Mutating a minibinder against a DUF1854 domain-containing protein

The target was a DUF1854 domain-containing protein from unclassified Candidatus Bathyarchaeota.

Target sequence: MTSIREFVKTSLRFADPRKVRFEYDRFHDSLNFYVDGMVYKNVEPVKPFPLSAPYYVILRVESGKDLCVIRDIRGLDESSRKALEYVLDRKYFIPVIRRVLDITYTGEFFVCKVETDKGVRTFKLRGRRRSVFKMDDKIVLFDMDENIYLIESYEKLDPKSKEELMKLL

Starting binder sequence: MKKEFYKVLLPTLIYFAVKSGRDPDFRDEVASIILSPLSYDKIKSKIKKLVKKFSNSEEDKEKVDEAFDKLDELLED

Predicted starting complex, target first:
């Protein structure tokens, strides 16, 4: 019997991003995928690693089956990438924190005010252990409403931001 | 804990806890395992075995164990 690794690996199909196309149909709100002269309408793109490998995308048909994997969507032509990213950006909302303006403990939770690539945001964290995850130089924050915020590099932050973040670390 | 938390946090923790996580083959294998209809305990076991296949580093194995210990604690509530 082959190893579990070999079985799992042989069941995946990989698409060359240079040989496929996407179109977004605004009328049907449908992402359509073109490969090998076939069209798959209303595919669902899925990111299994939205924080760590954001360019790795699985395409799922309406039945729920995984059709194929694109290991790196940056290889797509511009119009296809724009169509695909339009759908992905609506599905995977993870603001990237550029500056931490204020973190204040209220006695029950932390109130955080930050500048992100999606604008200024204010959110609440229940506690350090459940809300703060440090992975190498990255920090991931989970707020009380289950929103996710990413700090890409703690070391590259300005001194004020580092000072405020130490209240969580 | 909620499935979204598990699906986002686990792949991120595994990827950064294991230096070889940037290996395209390792990443493909992890993706296939976490998207499968397996229980958490089965997924955890398969990923730990997969790390041993891709790395002999004790540091990598320890980081994976720490990531799962953290996730186990979060899921207990």
């Amino acid at each position: 019997m082959t190893s579990i690794r070999e079985f799992v690996k042989t069941s995946l199909r990989f698409a060359d991003p240079r040989k496929v196309r996407f179109e977004y149909d605004r009328f049907h709100d449908s992402l359509n995928f073109y490969v090998d002269g076939m069209v798959y309408k209303n595919v669902e793109p899925v990111k299994p690693f939205p924080l760590s490998a954001p360019y790795y995308v699985i395409l799922r048909v309406e039945s729920g089956k995984d059709l194929c994997v694109i290991r790196d969507i940056r290889g797509l032509d511009e119009s296809s990438r724009k169509a695909l990213e339009y759908v992905l950006d609506r599905k995977y909302f993870i603001p990237v924190i550029r500056r931490v303006l204020d973190i204040t403990y209220t006695g029950e939770f932390f109130v955080c005010k930050v500048e992100t690539d999606k604008g200024v945001r204010t959110f609440k964290l229940r506690g350090r252990r459940r809300s703060v995850f440090k992975m190498d130089d990255k920090i991931v924050l989970f707020d009380m409403d289950e929103n996710i915020y990413l700090i890409e590099s703690y070391e590259k932050l300005d001194p004020k931001s580092k000072e405020e973040l130490m209240k969580l670390l | 804990m909620k499935k979204e938390f598990y699906k986002v946090l686990l792949p991120t923790l595994i990827y950064f806890a294991v230096k070889s996580g940037r290996d395209p083959d390792f990443r493909d294998e992890v993706a296939s395992i976490i998207l499968s209809p397996l229980s958490y305990d089965k997924i955890k076991s398969k990923i730990k075995k997969l790390v041993k296949k891709f790395s002999n580093s004790e540091e990598d194995k320890e980081k994976v164990d720490e990531a799962f210990d953290k996730l186990d604690e979060l899921l207990e509530d």

Every structure here was modelled, and every verdict on binding was predicted from a modelled interface rather than measured.

1. The first design changed binder Arg27 to Ile and Leu35 to Met, both in helix 2. The pair was predicted to be beneficial relative to the start, making this the current lead. Ile27 lay against target Phe49 and Tyr56, as the arginine had. Met35 kept the leucine's contact with target Ile58 and also reached Val46 and Pro48. A longer, flexible nonpolar chain may have suited that patch, though neither mutation was tested alone.

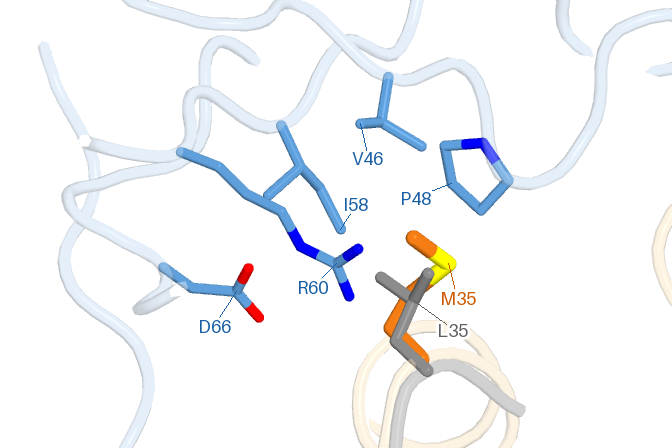
Binder Leu35 to Met near target Val46, Pro48 and Ile58, with the old side chain gray, the new one orange and target residues blue. The close-ups each come from a single predicted structure, whose polar contacts are dashed; only those that persist from model to model count as bonds in the text.

2. A single mutation in binder helix 2, Ser32 to Gln, was predicted to be helpful and was kept. Serine had only grazed target Ser11 and Leu12, whereas glutamine rested against Leu12. The extra reach probably explained the gain. Elsewhere, binder Ile34 picked up target Phe49, while binder Thr12 lost target Leu51.

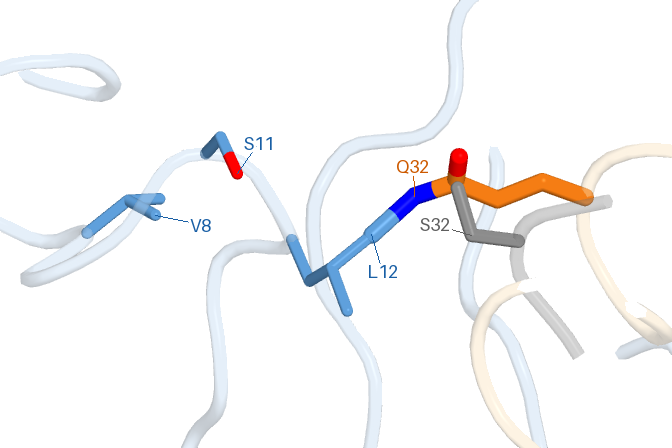
Binder Ser32 to Gln beside target Val8, Ser11 and Leu12.

3. Next came Phe5 to Asn and Leu13 to Tyr in binder helix 1, with Asp25 to Glu and Ala31 to Gly in helix 2. Predicted to be beneficial as a set, all were carried forward. Asn5 and Tyr13 kept their predecessors' partners, target Phe142 and Met135, and Glu25 had no lasting contact. Gly31 largely gave up the alanine's packing against target Pro48, Phe49 and Tyr56. Binder Lys2 and Glu73 newly met target Glu146 and Arg129, but these mixed changes offered no clear explanation.

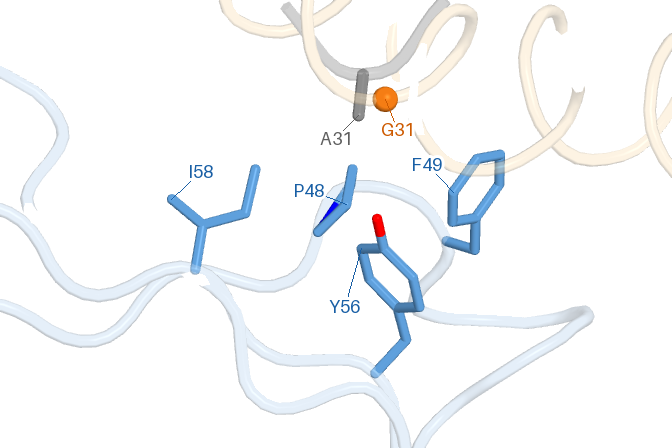
Binder Ala31 to Gly with target Pro48, Phe49, Tyr56 and Ile58.

4. Binder Val8 to Tyr and Pro11 to Gly in helix 1, plus Leu74 to Ile in helix 4, were together predicted to be helpful and joined the current lead. Valine had touched target Leu51, Phe142 and Ile148. The tyrosine left Phe142 but added Pro50, Tyr92 and Ile94, covering more of this largely nonpolar surface. Gly11 only skimmed target Pro48 and Phe49, where proline had packed, and Ile74 stayed on target Phe133. Either the larger ring or the removal of a helix-straining proline could have contributed.

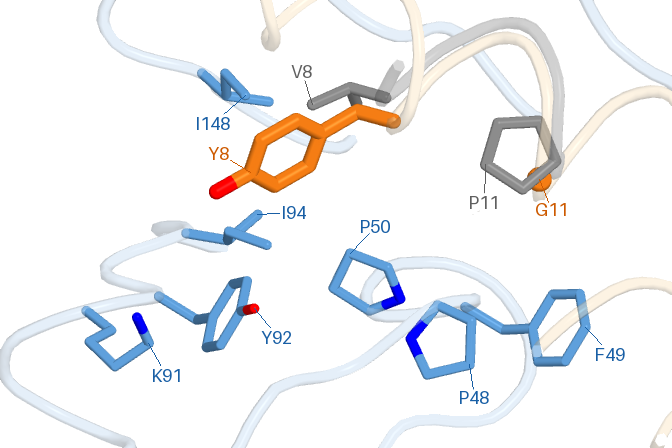
Binder Val8 to Tyr and Pro11 to Gly among target Pro48, Phe49, Pro50, Tyr92, Ile94 and Ile148.

5. In binder helix 2, Asp28 to Glu, Glu29 to His and Gln32 to Arg were jointly predicted to be strongly deleterious and were dropped. Asp28 had touched target Phe14, hydrogen-bonded to Tyr56 and formed a salt bridge with Arg71. The binder now sat differently on the target, with Glu28 near target Leu51, Ser52 and Met135. Arg32 lost the glutamine's contact with target Leu12, and His29 found no stable partner. The shift could not be traced to any one mutation.

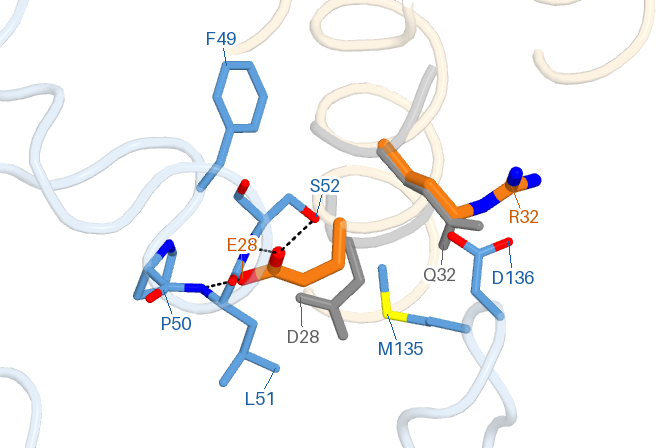
Binder Asp28 to Glu and Gln32 to Arg near target Leu51, Ser52, Met135 and Asp136, with the old binder superimposed on the new pose.

6. This design combined Leu9 to Ile, Tyr13 to Trp and Phe16 to Ile in binder helix 1 with Ile27 to Lys in helix 2. It was predicted to be harmful, so the current lead stood. Ile9 and Trp13 kept the same partners as before, and Lys27 added target Tyr56 to Phe49. Ile16 gained target Met135 but lost Ser52 and Lys138, while binder Tyr15 came off target Phe49. Isoleucine branches close to the backbone and may have fitted helix 1 less comfortably.

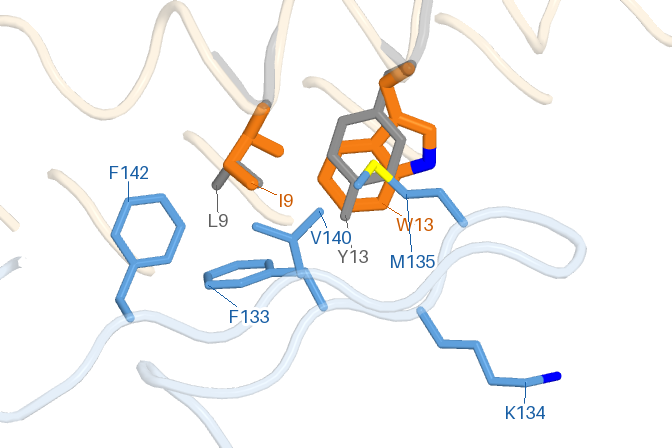
Binder Leu9 to Ile and Tyr13 to Trp beside target Phe133, Met135, Val140 and Phe142.

7. On its own, binder Tyr8 to Pro was predicted to be deleterious and was not kept. Proline still touched target Pro50, Leu51 and Ile148 but fell short of Tyr92 and Ile94, and binder Asn5 lost target Phe142. Proline also lacks the backbone NH needed for helical hydrogen bonding, so a disturbed helix 1 was a plausible cause.

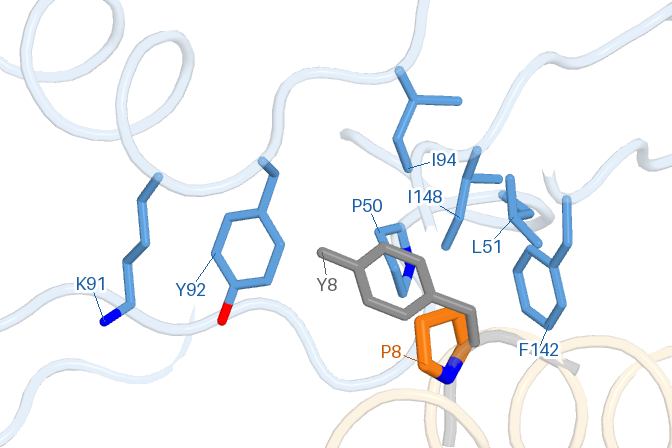
Binder Tyr8 to Pro with target Pro50, Leu51, Tyr92, Ile94 and Ile148.

8. Met1 to Thr at the binder's N-terminus came with Gln32 to Trp and Ile74 to Asp. The combination was predicted to be very harmful and was discarded. Thr1 lost the methionine's contact with target Phe142, and Asp74 lay against target Arg130 without reaching Phe133. Trp32 spread from target Leu12 onto Thr10, Ile58 and Asp66, yet that did not rescue the design. Taking nonpolar partners away from the target's phenylalanines may have been costly.

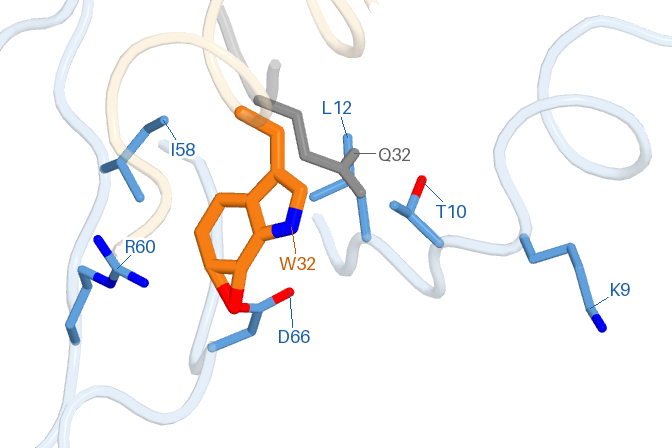
Binder Gln32 to Trp near target Thr10, Leu12, Ile58 and Asp66.

9. Binder Tyr8 to Ile, with Glu73 to Tyr in helix 4 and Asp77 to Trp at the C-terminus, was predicted to be neutral, leaving the current lead in place. Salt bridges to target Arg129 and Arg130 disappeared, although Tyr73 still leaned on Arg129. Ile8 had the same reduced set of partners as proline in design 7. Unless the other mutations compensated, this suggested that proline's penalty came more from its backbone than from the missing ring.

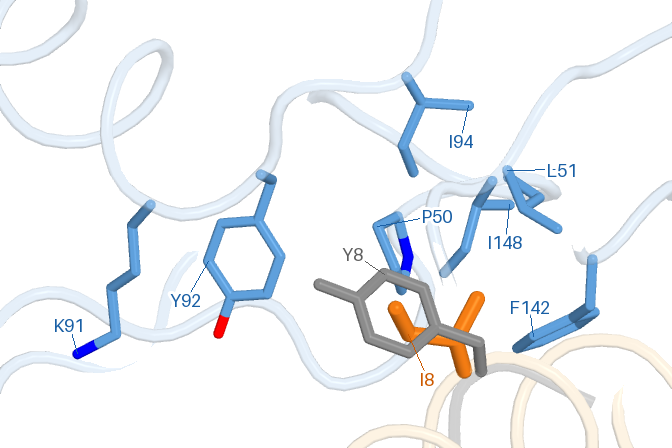
Binder Tyr8 to Ile with target Pro50, Leu51, Tyr92, Ile94 and Ile148.

10. Thr12 to Met and Phe16 to Leu in binder helix 1, with Val30 to Ala in helix 2, were predicted to be beneficial and were adopted. Threonine had touched target Met135, whereas methionine lay among Leu51, Ser52, Lys138 and Val140. Its long chain may have helped by spanning the gap between a target loop and strand. Leu16 kept target Ser52 and Lys138 and exchanged Asp136 for Met135, while Ala30 mostly withdrew from target Phe49.

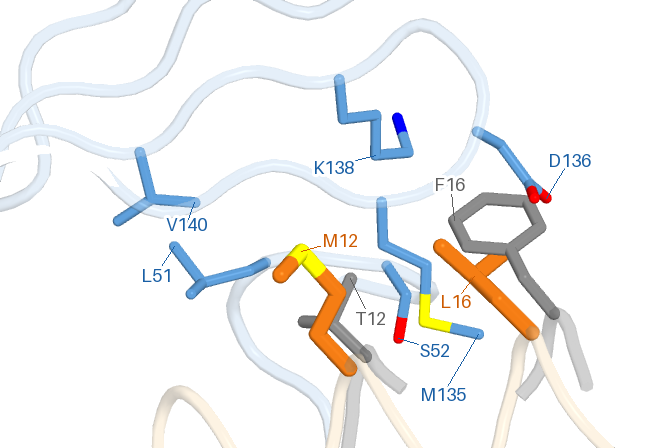
Binder Thr12 to Met and Phe16 to Leu among target Leu51, Ser52, Met135, Lys138 and Val140.

11. The binder next received Tyr13 to Leu, Ala30 to Gln, Gln32 to Met and, in helix 4, Lys70 to Gln. This set was predicted to be severely deleterious and was abandoned. In the current lead, Tyr13 had rested on target Met135 and Gln32 on target Leu12, while the other two positions made only glancing contact. The variant could not be placed reliably on the target, so no new contacts were available to explain the result.

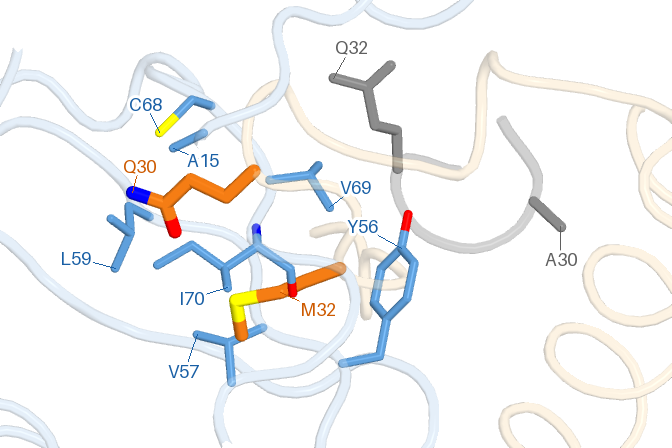
Binder Gln32 to Met and Ala30 to Gln, superimposed on the earlier design's pose, near target Tyr56, Val57, Leu59 and Val69.

12. Binder Leu16 to Asp, Gly21 to Ala in a loop, Asp28 to Gly and Glu29 to Arg were together predicted to be helpful, and this design became the current lead. Where leucine had simply packed, Asp16 hydrogen-bonded to target Ser52 and formed a salt bridge with Lys138. Arg29, unlike the unengaged glutamate, hydrogen-bonded to the backbone of target Thr10 and lay against Leu12. Ala21 made no lasting contact. The new polar links may have outweighed the loss of Asp28's bonds to target Tyr56 and Arg71.

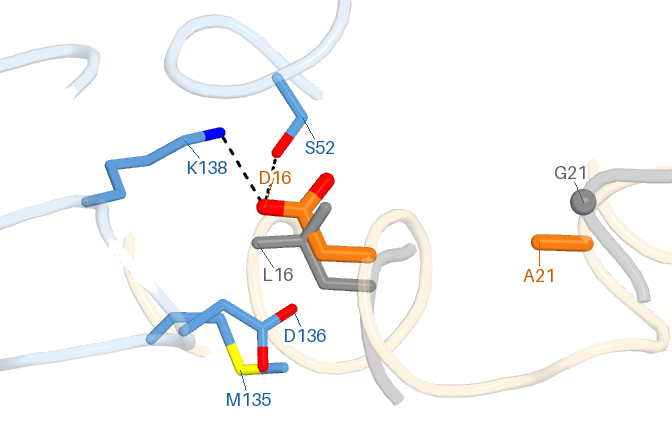
Binder Leu16 to Asp and Gly21 to Ala, shown with target Ser52, Met135, Asp136 and Lys138.

13. Leu9 to Ile, Gly11 to Ala and Tyr15 to Ile in binder helix 1, plus Ile34 to Met in helix 2, were predicted to be highly harmful and were not retained. Ile9 kept target Phe133, Val140 and Phe142, Ala11 made fuller contact with target Phe49, and Ile15 lost target Ala53. Position 34 stayed peripheral. Such small contact changes did not explain so large a drop, though isoleucines had again entered helix 1, as in design 6.

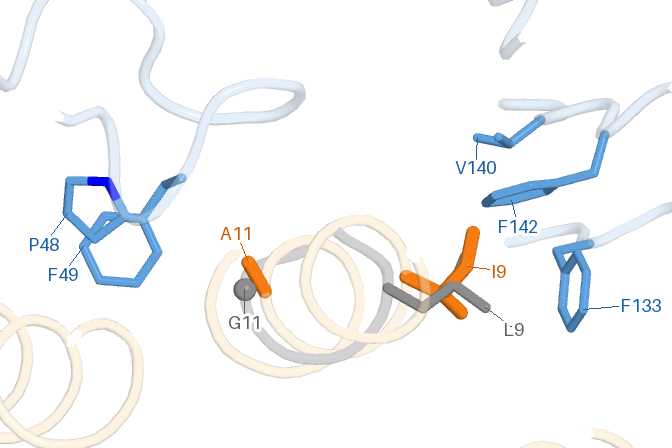
Binder Leu9 to Ile and Gly11 to Ala with target Pro48, Phe49, Phe133, Val140 and Phe142.

14. This design carried binder Leu9 to Val, Glu25 to Tyr, Pro37 to Gly in a loop and Lys42 to Val in helix 3. The mutations were predicted to be harmless but no improvement, so the current lead stayed. Val9 lost target Val140. Tyr25 settled on target Val8, Lys9 and Phe14, whereas glutamate had only brushed Leu12. Positions 37 and 42 remained unengaged. The gains and losses may have cancelled, or each may have mattered little.

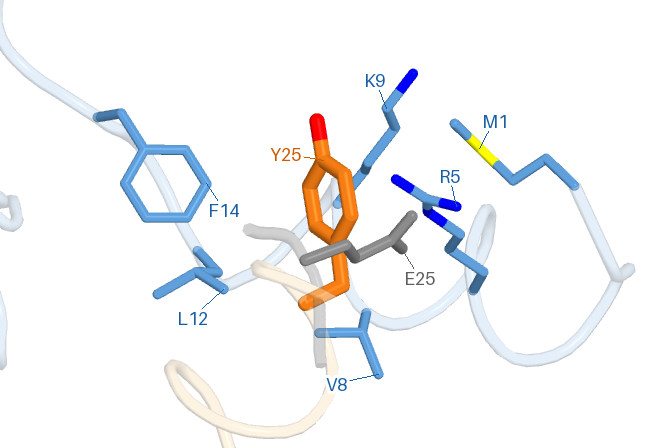
Binder Glu25 to Tyr beside target Val8, Lys9, Leu12 and Phe14.

15. Pairing binder Asp16 to Ser with Gly31 to Val was predicted to be strongly deleterious, and neither was kept. Ser16 hydrogen-bonded to target Asp136 but lost the bond to Ser52 and the salt bridge to Lys138. Val31 pressed against target Pro48, Phe49 and Ile58, which glycine had merely skimmed. The lost charge pair, crowding at position 31 or both could have been responsible.

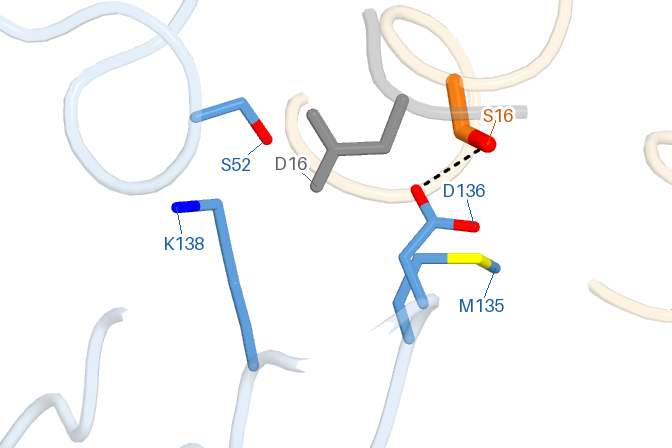
Binder Asp16 to Ser near target Ser52, Met135, Asp136 and Lys138.

16. Leu38 to Phe, in the loop after binder helix 2, was predicted to be neutral and was not carried forward. Neither side chain made a lasting contact with the target, which probably explained why the larger ring made no difference.

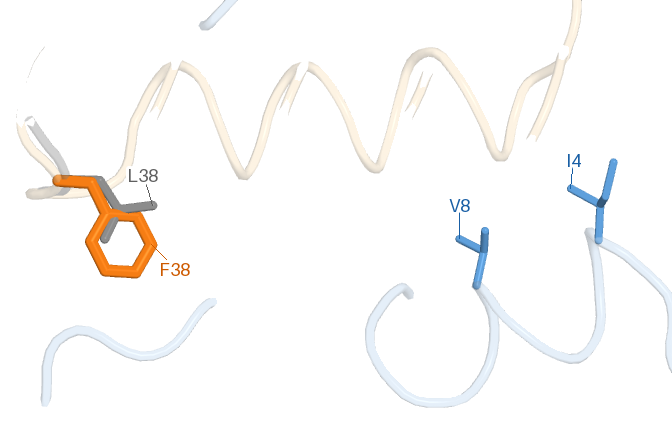
Binder Leu38 to Phe, shown with target Ile4 and Val8.

Design 12 was the best overall. It was predicted to bind far better than the starting binder, and its interface was modelled with confidence.

Final binder sequence: MKKENYKYLLGMYIYDAVKSARDPEFIGRAGQIIMSPLSYDKIKSKIKKLVKKFSNSEEDKEKVDEAFDKLDEILED

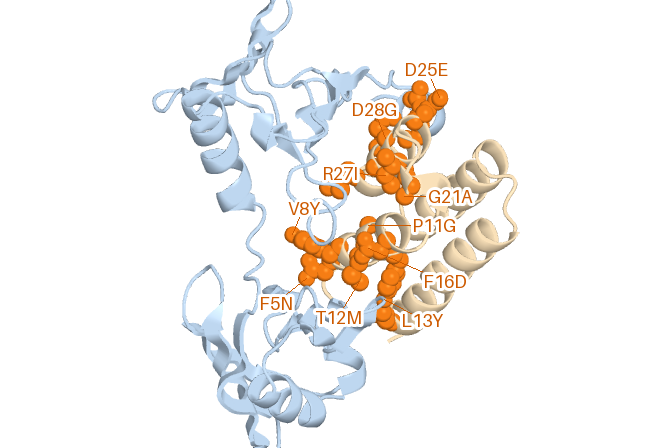
The whole final complex, with the target pale blue, the binder pale orange and side chains that differ from the start as orange spheres.

The predictions favored a binder whose helix 1 presented sizeable nonpolar or aromatic side chains to the target's Phe49 to Ala53 loop and its Phe133 to Ile148 strands. Binder Tyr8 covered target Pro50, Leu51 and Ile148, though isoleucine appeared tolerable there. Binder Leu9 lay on target Phe133, Val140 and Phe142, binder Met12 bridged loop and strand, and binder Tyr15 rested on the loop. At position 16, the favored design had an aspartate facing target Ser52 and Lys138.

Around that core, the predictions favored nonpolar binder Met1 and Ile74 against target Phe142 and Phe133, binder Ile27 on target Phe49, and binder Met35 near target Val46 and Pro48. Long polar side chains, binder Arg29 and Gln32, reached the backbone of target Thr10 and Ser11, while glycine sat at binder positions 11 and 31.

The clearest thing the predictions disfavored was proline at binder position 8. They also went against designs with isoleucines at 9 and 15 or 16, serine at 16 with valine at 31, polar replacements at 1 and 74, or the combination of Glu28, His29 and Arg32. Most of these preferences came from grouped mutations, so the contribution of each position remained an inference.